User: The target is a fungal EthD domain-containing protein.

Target sequence: MIRLGIYVKRHPSLTSEEFHERWSKVHGVLVKGWLAEKGIYRYTQYHTPPEMTSQTLGIHDGAGILDFDGHAEVTVPNIDVLKKLVEDNFFSEFAKPDEAALVDLSSVMRTIGYEEIHIDQGKVIEI

Starting nanobody, numbered sequentially along its chain: QVQLQESGGGLVQAGGSLRLSCAASGNIFEIEFMGWYRQAPGKEREFVAAINEKGRTGYADSVKGRFTISRDNAKNTVYLQMNSLKPEDTAVYYCASNAIFYWGQGTQVTVSS

Backbone model:
């Protein structure tokens, strides 16, 4: 399974609270049915508001904390699923314009890789 | 900012029809698409339909063939024509766009058997 990570800073016009609410309750609802229809195996939103970093400073002392407001992840069985997704009209006509209202597009960074699950729900997974 | 106002909800018998309206005002130049969402009691809000400036449409599978989204650019209004209504279509219907950050009050649609 291939995993694409998409890291963003919020659009400058939004507060942190506005971004996280809009992303969760509006953007997520807009796209998740379509993503499932197009063969996305997993879609997650990773919310990183500043108070999350503050709550763990005693563990990491602020070192090496990436400066982003959110991170979306999609998991797919192969690259062709991703290619078909970005070529679909729903992406260009609805999903991408909604993203542009949420994020600072100049901030977008990506990772592409694979996932190994060694512990799931507190249980050791034999690989 | 953009303001959206939903209207046209009501009580209808199964198999009947309703037309919902969503009027936009304010900074309408920020709107690239408008759409409909719905939330039934005890359920999460779900996407129903959307239309963009070019007239391209998208529908949830559950409503394809029964619902039609359209727009009147002169009035900055989007319509949802709902035909062949079923009891499972009972929900509060919300209008939204790429330019709005909060849900409005919505309009209640109730489909009786």
């Amino acid at each position: 399974m291939i995993r694409l990570g998409i890291y963003v800073k919020r659009h400058p016009s939004l507060t942190s609270e506005e971004f996280h609410e809009r992303w969760s309750k509006v953007h997520g609802v807009l796209v998740k049915g379509w993503l499932a229809e197009k063969g996305i195996y997993r879609y997650t939103q990773y919310h990183t508001p500043p108070e999350m970093t503050s709550q763990t400073l005693g563990i990491h002392d602020g070192a090496g904390i990436l400066d982003f407001d959110g991170h979306a992840e999609v998991t797919v069985p192969n690259i062709d699923v991703l290619k078909k997704l970005v070529e679909d009209n729903f992406f260009s006509e609805f999903a991408k314009p909604d993203e542009a209202a949420l994020v600072d597009l100049s901030s977008v960074m990506r990772t592409i890789g694979y996932e190994e699950i060694h512990i799931d729900q507190g249980k050791v997974i034999e690989i | 900012q953009v303001q959206l106002q939903e209207s046209g909800g009501g009580l209808v018998q199964a198999g009947g029809s309703l037309r919902l309206s969503c009027a936009a005002s304010g900074n309408i130049f920020e709107i690239e698409f408008m759409g409909w969402y719905r939330q039934a009691p005890g359920k999460e809000r779900e996407f129903v339909a959307a239309i963009n400036e070019k007239g391209r449409t998208g529908y949830a599978d559950s409503v394809k063939g029964r619902f039609t989204i359209s727009r009147d650019n002169a009035k900055n209004t989007v319509y949802l024509q709902m035909n062949s209504l079923k009891p499972e279509d009972t929900a509060v219907y919300y209008c939204a766009s790429n330019a709005i950050f909060y849900w409005g009050q919505g309009t209640q649609v109730t489909v009786s058997s």

The structures and effects described here all come from a structural model, so they are plausible predictions that no measurement has verified.

What happens when R56G and G58D are made together in the nanobody's CDR2?

Model: Predicted affinity falls. R56 forms a salt bridge with target E93, which glycine cannot keep. D58 reaches target F90, but puts a charge against a hydrophobic ring. Either replacement could be responsible, and the starting design remains the parent.

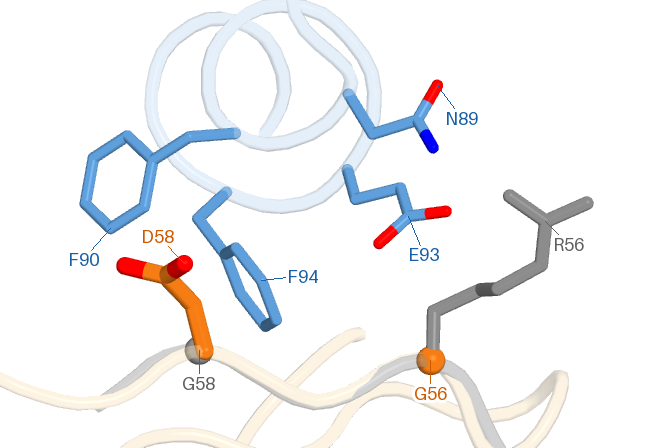
R56G and G58D near target F90, E93 and F94, with old side chains gray, new ones orange and the target blue. The close-ups each come from a single predicted structure, whose polar contacts are dashed; the discussion ignores those that don't recur across predictions.

User: What about N98T, in CDR3?

Model: This mutant is more likely to bind, by the model, and becomes the parent. Both asparagine and threonine make a backbone hydrogen bond to target R22, so that bond does not explain the gain. Binder R45 now meets target V29, and the branched threonine may subtly alter how the loop sits.

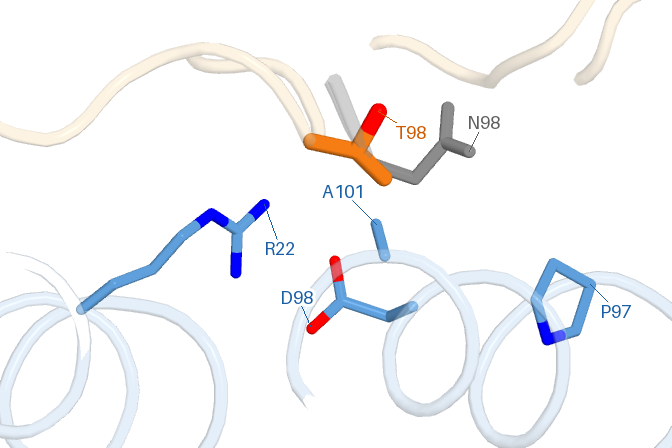
N98T beside target R22, P97, D98 and A101.

User: And N52Q, in CDR2?

Model: Predicted affinity falls sharply, so N52 stays. Asparagine hydrogen-bonds to target E93, whereas the longer glutamine bonds to that residue's backbone and lies against target E93 and F94. Binder D61 also loses a backbone hydrogen bond to target E37. The extra length may force a less favorable fit.

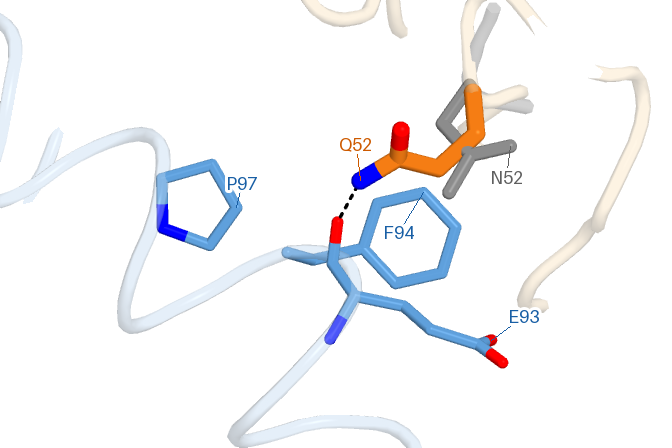
N52Q with target E93, F94 and P97.

User: How does F33I in CDR1 fare?

Model: It is expected to hurt, and the parent keeps F33. The ring rests against target L30, F94 and D98. Isoleucine holds F94 and D98 and adds target P97, but misses L30. Binder Y37 also leaves L30, and binder I100 loses its backbone hydrogen bond to target R22. A smaller side chain seems unable to span this patch.

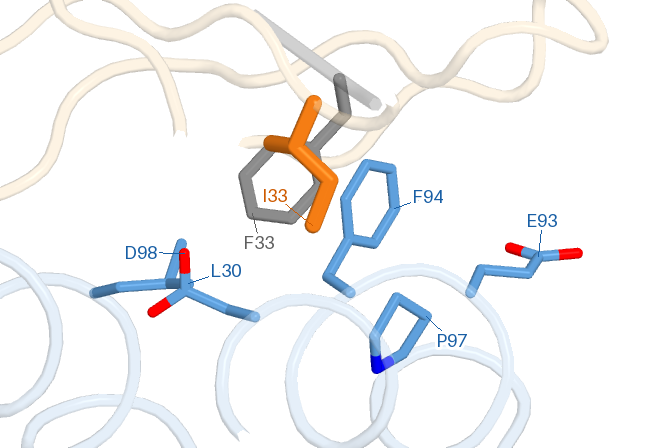
F33I among target L30, F94, P97 and D98.

User: What does F33R do at the same position?

Model: By the model, it makes binding less likely, and it is dropped. Arginine trades the ring's contacts for one with target P97 and brings a positive charge close to target R22. Binder I100 again loses its bond to R22. Repulsion and poorer hydrophobic cover probably both contribute.

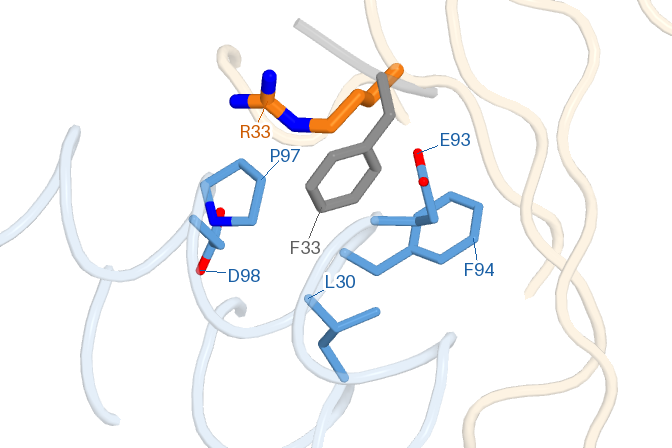
F33R among target L30, F94, P97 and D98.

User: What comes of R56I in CDR2?

Model: Predicted affinity rises, and the new parent carries N98T and R56I. By this stage R56 only leans against target E93, without its original salt bridge. Isoleucine keeps that contact, perhaps more cheaply because it has less flexibility to lose. Binder R45 leaves target V29, so the contacts alone show no clear advantage.

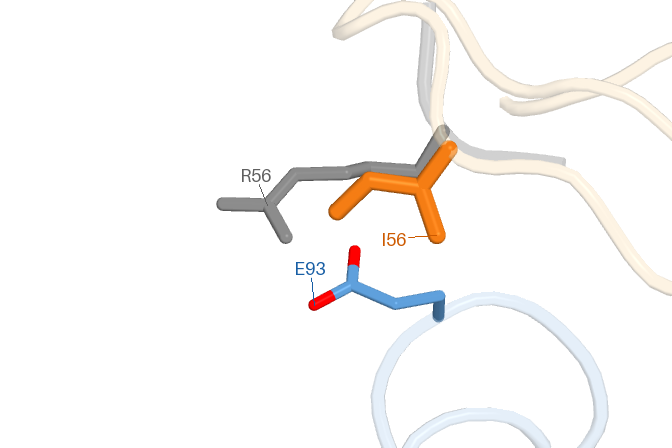
R56I next to target E93.

User: And F33L, back in CDR1?

Model: The mutant is less likely to bind, by the model, so F33 remains. Leucine keeps target F94 and D98 but falls short of target L30. Binder Y37 also loses L30, and binder E32 loses target P97. Hydrophobicity alone appears insufficient without the breadth of the ring.

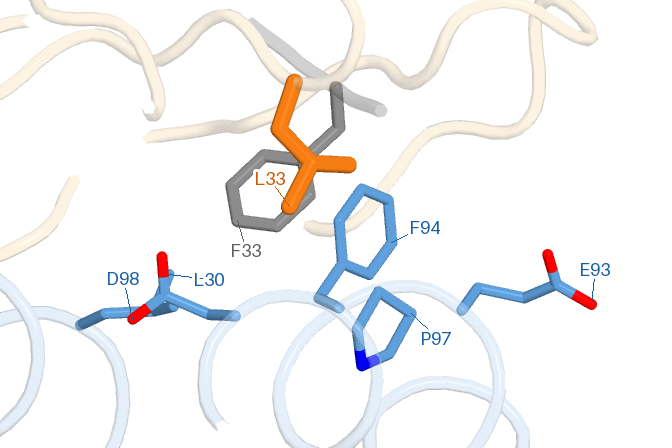
F33L among target L30, F94, P97 and D98.

User: What is the effect of I51N in CDR2?

Model: It is expected to hurt and is not kept. Both residues only graze target F94, and the mutant gains contacts elsewhere, including a hydrogen bond from binder W103 to the backbone of target K25. The interface does not explain the decline. Position 51 usually faces a nanobody's core, where a polar amide could be unsettling.

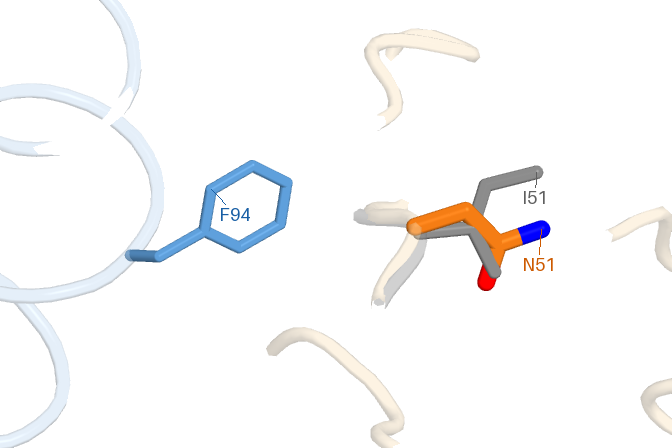
I51N near target F94.

User: What if G58F in CDR2 is paired with S97R in CDR3?

Model: Predicted affinity drops, and neither is retained. Where glycine skims the surface, F58 presses against target W34, F90 and F94, although binder F47 loses its own contact with F90. R97 gives up serine's backbone hydrogen bond to target R22 and finds no lasting partner. Crowding at 58 or the lost bond could be the cause.

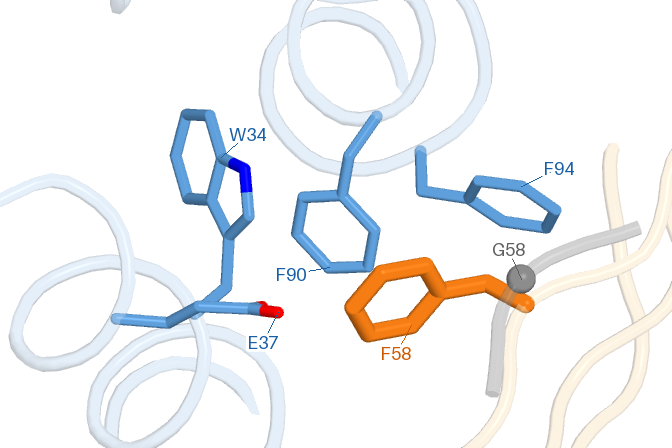
G58F facing target W34, E37, F90 and F94.

User: How about I51L?

Model: Predicted affinity is essentially unchanged, so the parent keeps I51. Leucine, like isoleucine, only brushes target F94. The W103 bond to target K25 appears here as it does with asparagine, so the difference between those mutants suggests that this position mainly needs to stay hydrophobic.

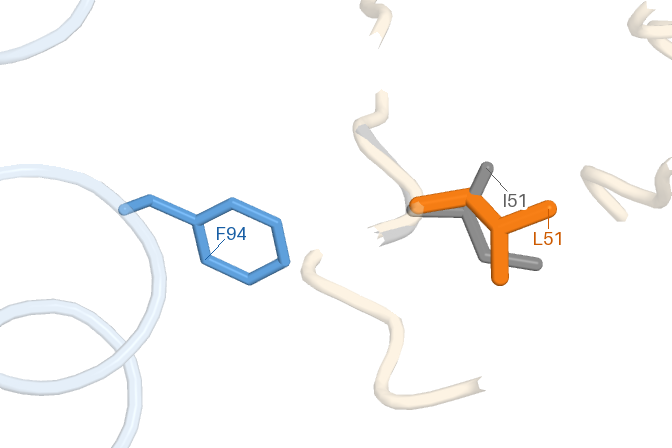
I51L near target F94.

User: What does K54Q do in CDR2?

Model: The model makes this mutant less likely to bind, and K54 stays. Lysine forms a salt bridge with target E93, while neutral glutamine hardly reaches it. Nothing else shifts notably, which points to the lost charge pairing.

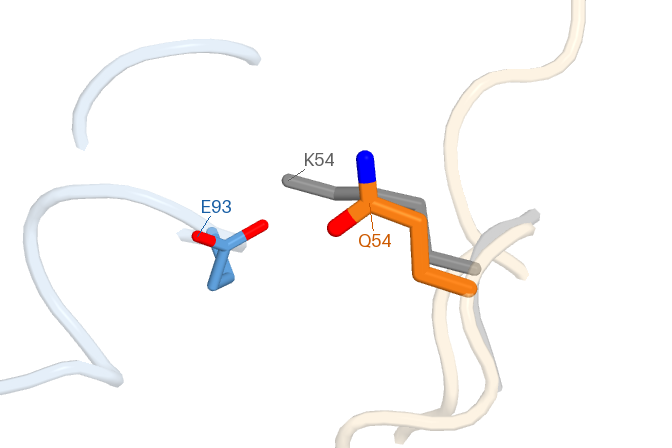
K54Q beside target E93.

User: And T98Y, in CDR3?

Model: It is expected to hurt badly, so T98 is retained. In the current parent, threonine sits only loosely against target R22, P97, D98 and A101. Tyrosine makes a backbone hydrogen bond to R22, but binder S97 and I100 both lose theirs, and binder E32 leaves target P97. The bulky ring probably pushes the loop out of position.

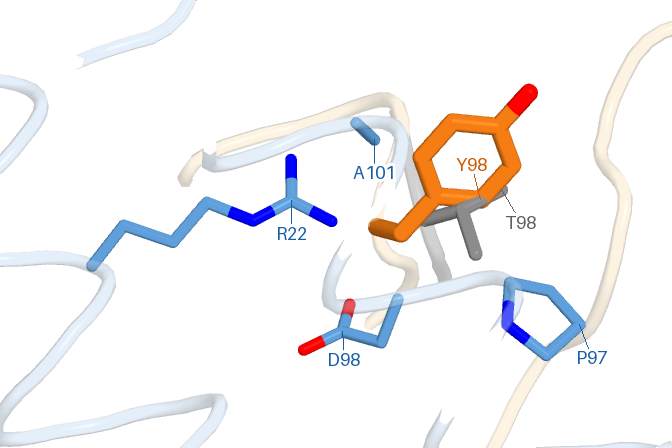
T98Y beside target R22, P97, D98 and A101.

User: What about I100N with F101P, both in CDR3?

Model: Predicted affinity declines, and the pair is discarded. I100 hydrogen-bonds through its backbone to target R22, and binder F101 lies against target L14 and R22. Neither new residue holds on to the target. Proline may distort the loop, but its effect cannot be separated from that of asparagine.

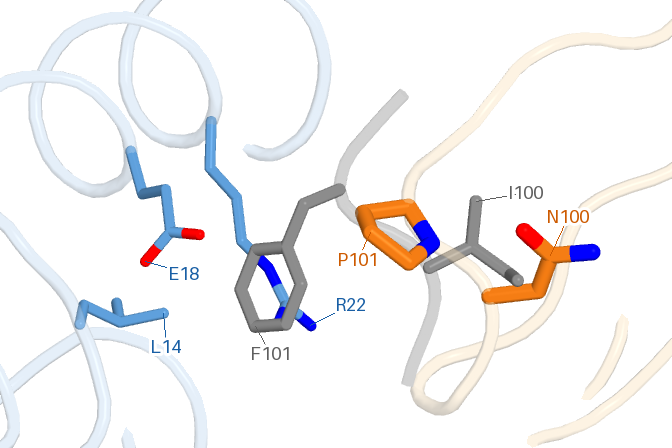
I100N and F101P near target L14, E18 and R22.

User: How does S97Q in CDR3 turn out?

Model: Binding becomes less likely, by the model, so S97 stays. Glutamine loses serine's backbone hydrogen bond to target R22 and makes no persistent contact of its own. Binder I100 loses its bond to R22 as well. Together with the arginine mutant, this suggests that long side chains here disturb the loop's shape.

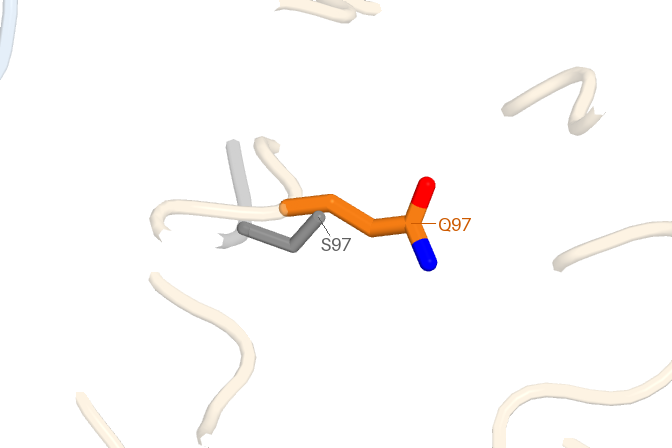
S97Q, with no target residue close enough to be drawn.

User: What happens with G58A in CDR2 plus F101V in CDR3?

Model: The pair is expected to help, and both enter the parent. Alanine's methyl group turns glycine's faint contact with target F90 and F94 into real packing, with little added bulk. V101 lies against target E18 and E21 instead of phenylalanine's partners, L14 and R22.

Binder I100 gains target V26, R45 regains target V29, and W103 bonds to the backbone of target K25, although binder S97 and D61 lose their hydrogen bonds. The interface seems to settle differently, and neither replacement can be credited alone.

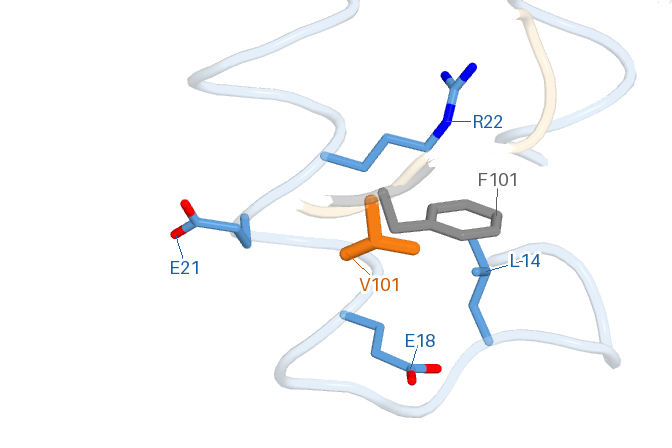
F101V among target L14, E18, E21 and R22.

User: And K54H, in CDR2?

Model: Predicted affinity falls steeply, and K54 is kept. Histidine is shorter and mostly uncharged, and the salt bridge to target E93 gives way to a glancing contact. Binder E32, Y37 and R45 also lose target P97, L30 and V29, respectively. New CDR3 contacts with target R22 apparently do not compensate. As with glutamine, removing the charge seems costly.

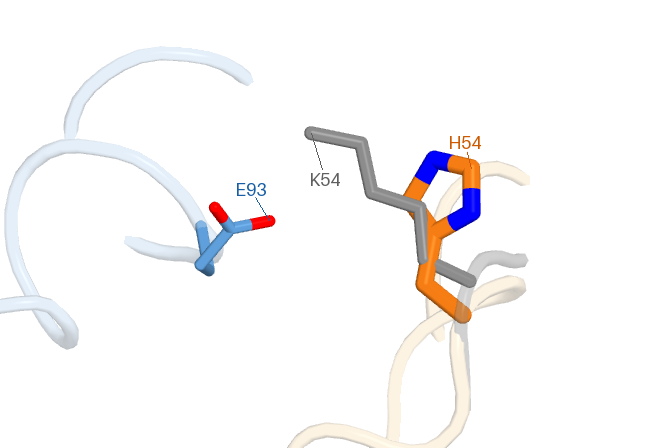
K54H beside target E93.

User: Which design comes out best overall?

Model: The one carrying R56I, G58A, N98T and F101V. The model places it confidently on the target and rates it far more likely to bind than the start.

Final sequence: QVQLQESGGGLVQAGGSLRLSCAASGNIFEIEFMGWYRQAPGKEREFVAAINEKGITAYADSVKGRFTISRDNAKNTVYLQMNSLKPEDTAVYYCASTAIVYWGQGTQVTVSS

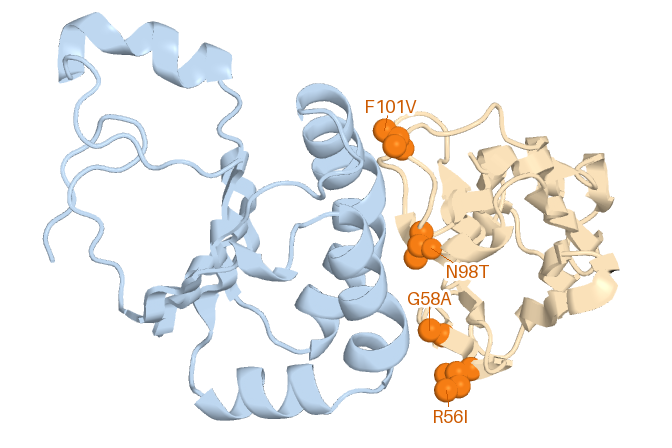
The final complex, with the target pale blue, the nanobody pale orange and side chains that differ from the start as orange spheres.

User: What does this target want from a binder?

Model: The predictions favor hydrophobic cover over the helical surface formed by target V26, V29, L30, F90 and F94. Binder F33 supplies it better than isoleucine, leucine or arginine, supported by framework Y37, F47 and W103, which are never varied. Alanine suits position 58, while aspartate and phenylalanine appear in poorer mutants, though each is seen only alongside another replacement.

Around target E93, the model prefers a positive lysine at binder 54, the short amide of N52 and isoleucine at 56. Position 51 is best left hydrophobic.

Target R22 is held by backbone hydrogen bonds from CDR3, so loop shape appears to matter. The predictions favor compact S97 and T98, with I100 retained and valine accepted at 101. They argue against long or bulky residues at 97 and 98, the I100N and F101P pair, glutamine at 52, loss of the charge at 54, and a positive side chain at 33 near target R22.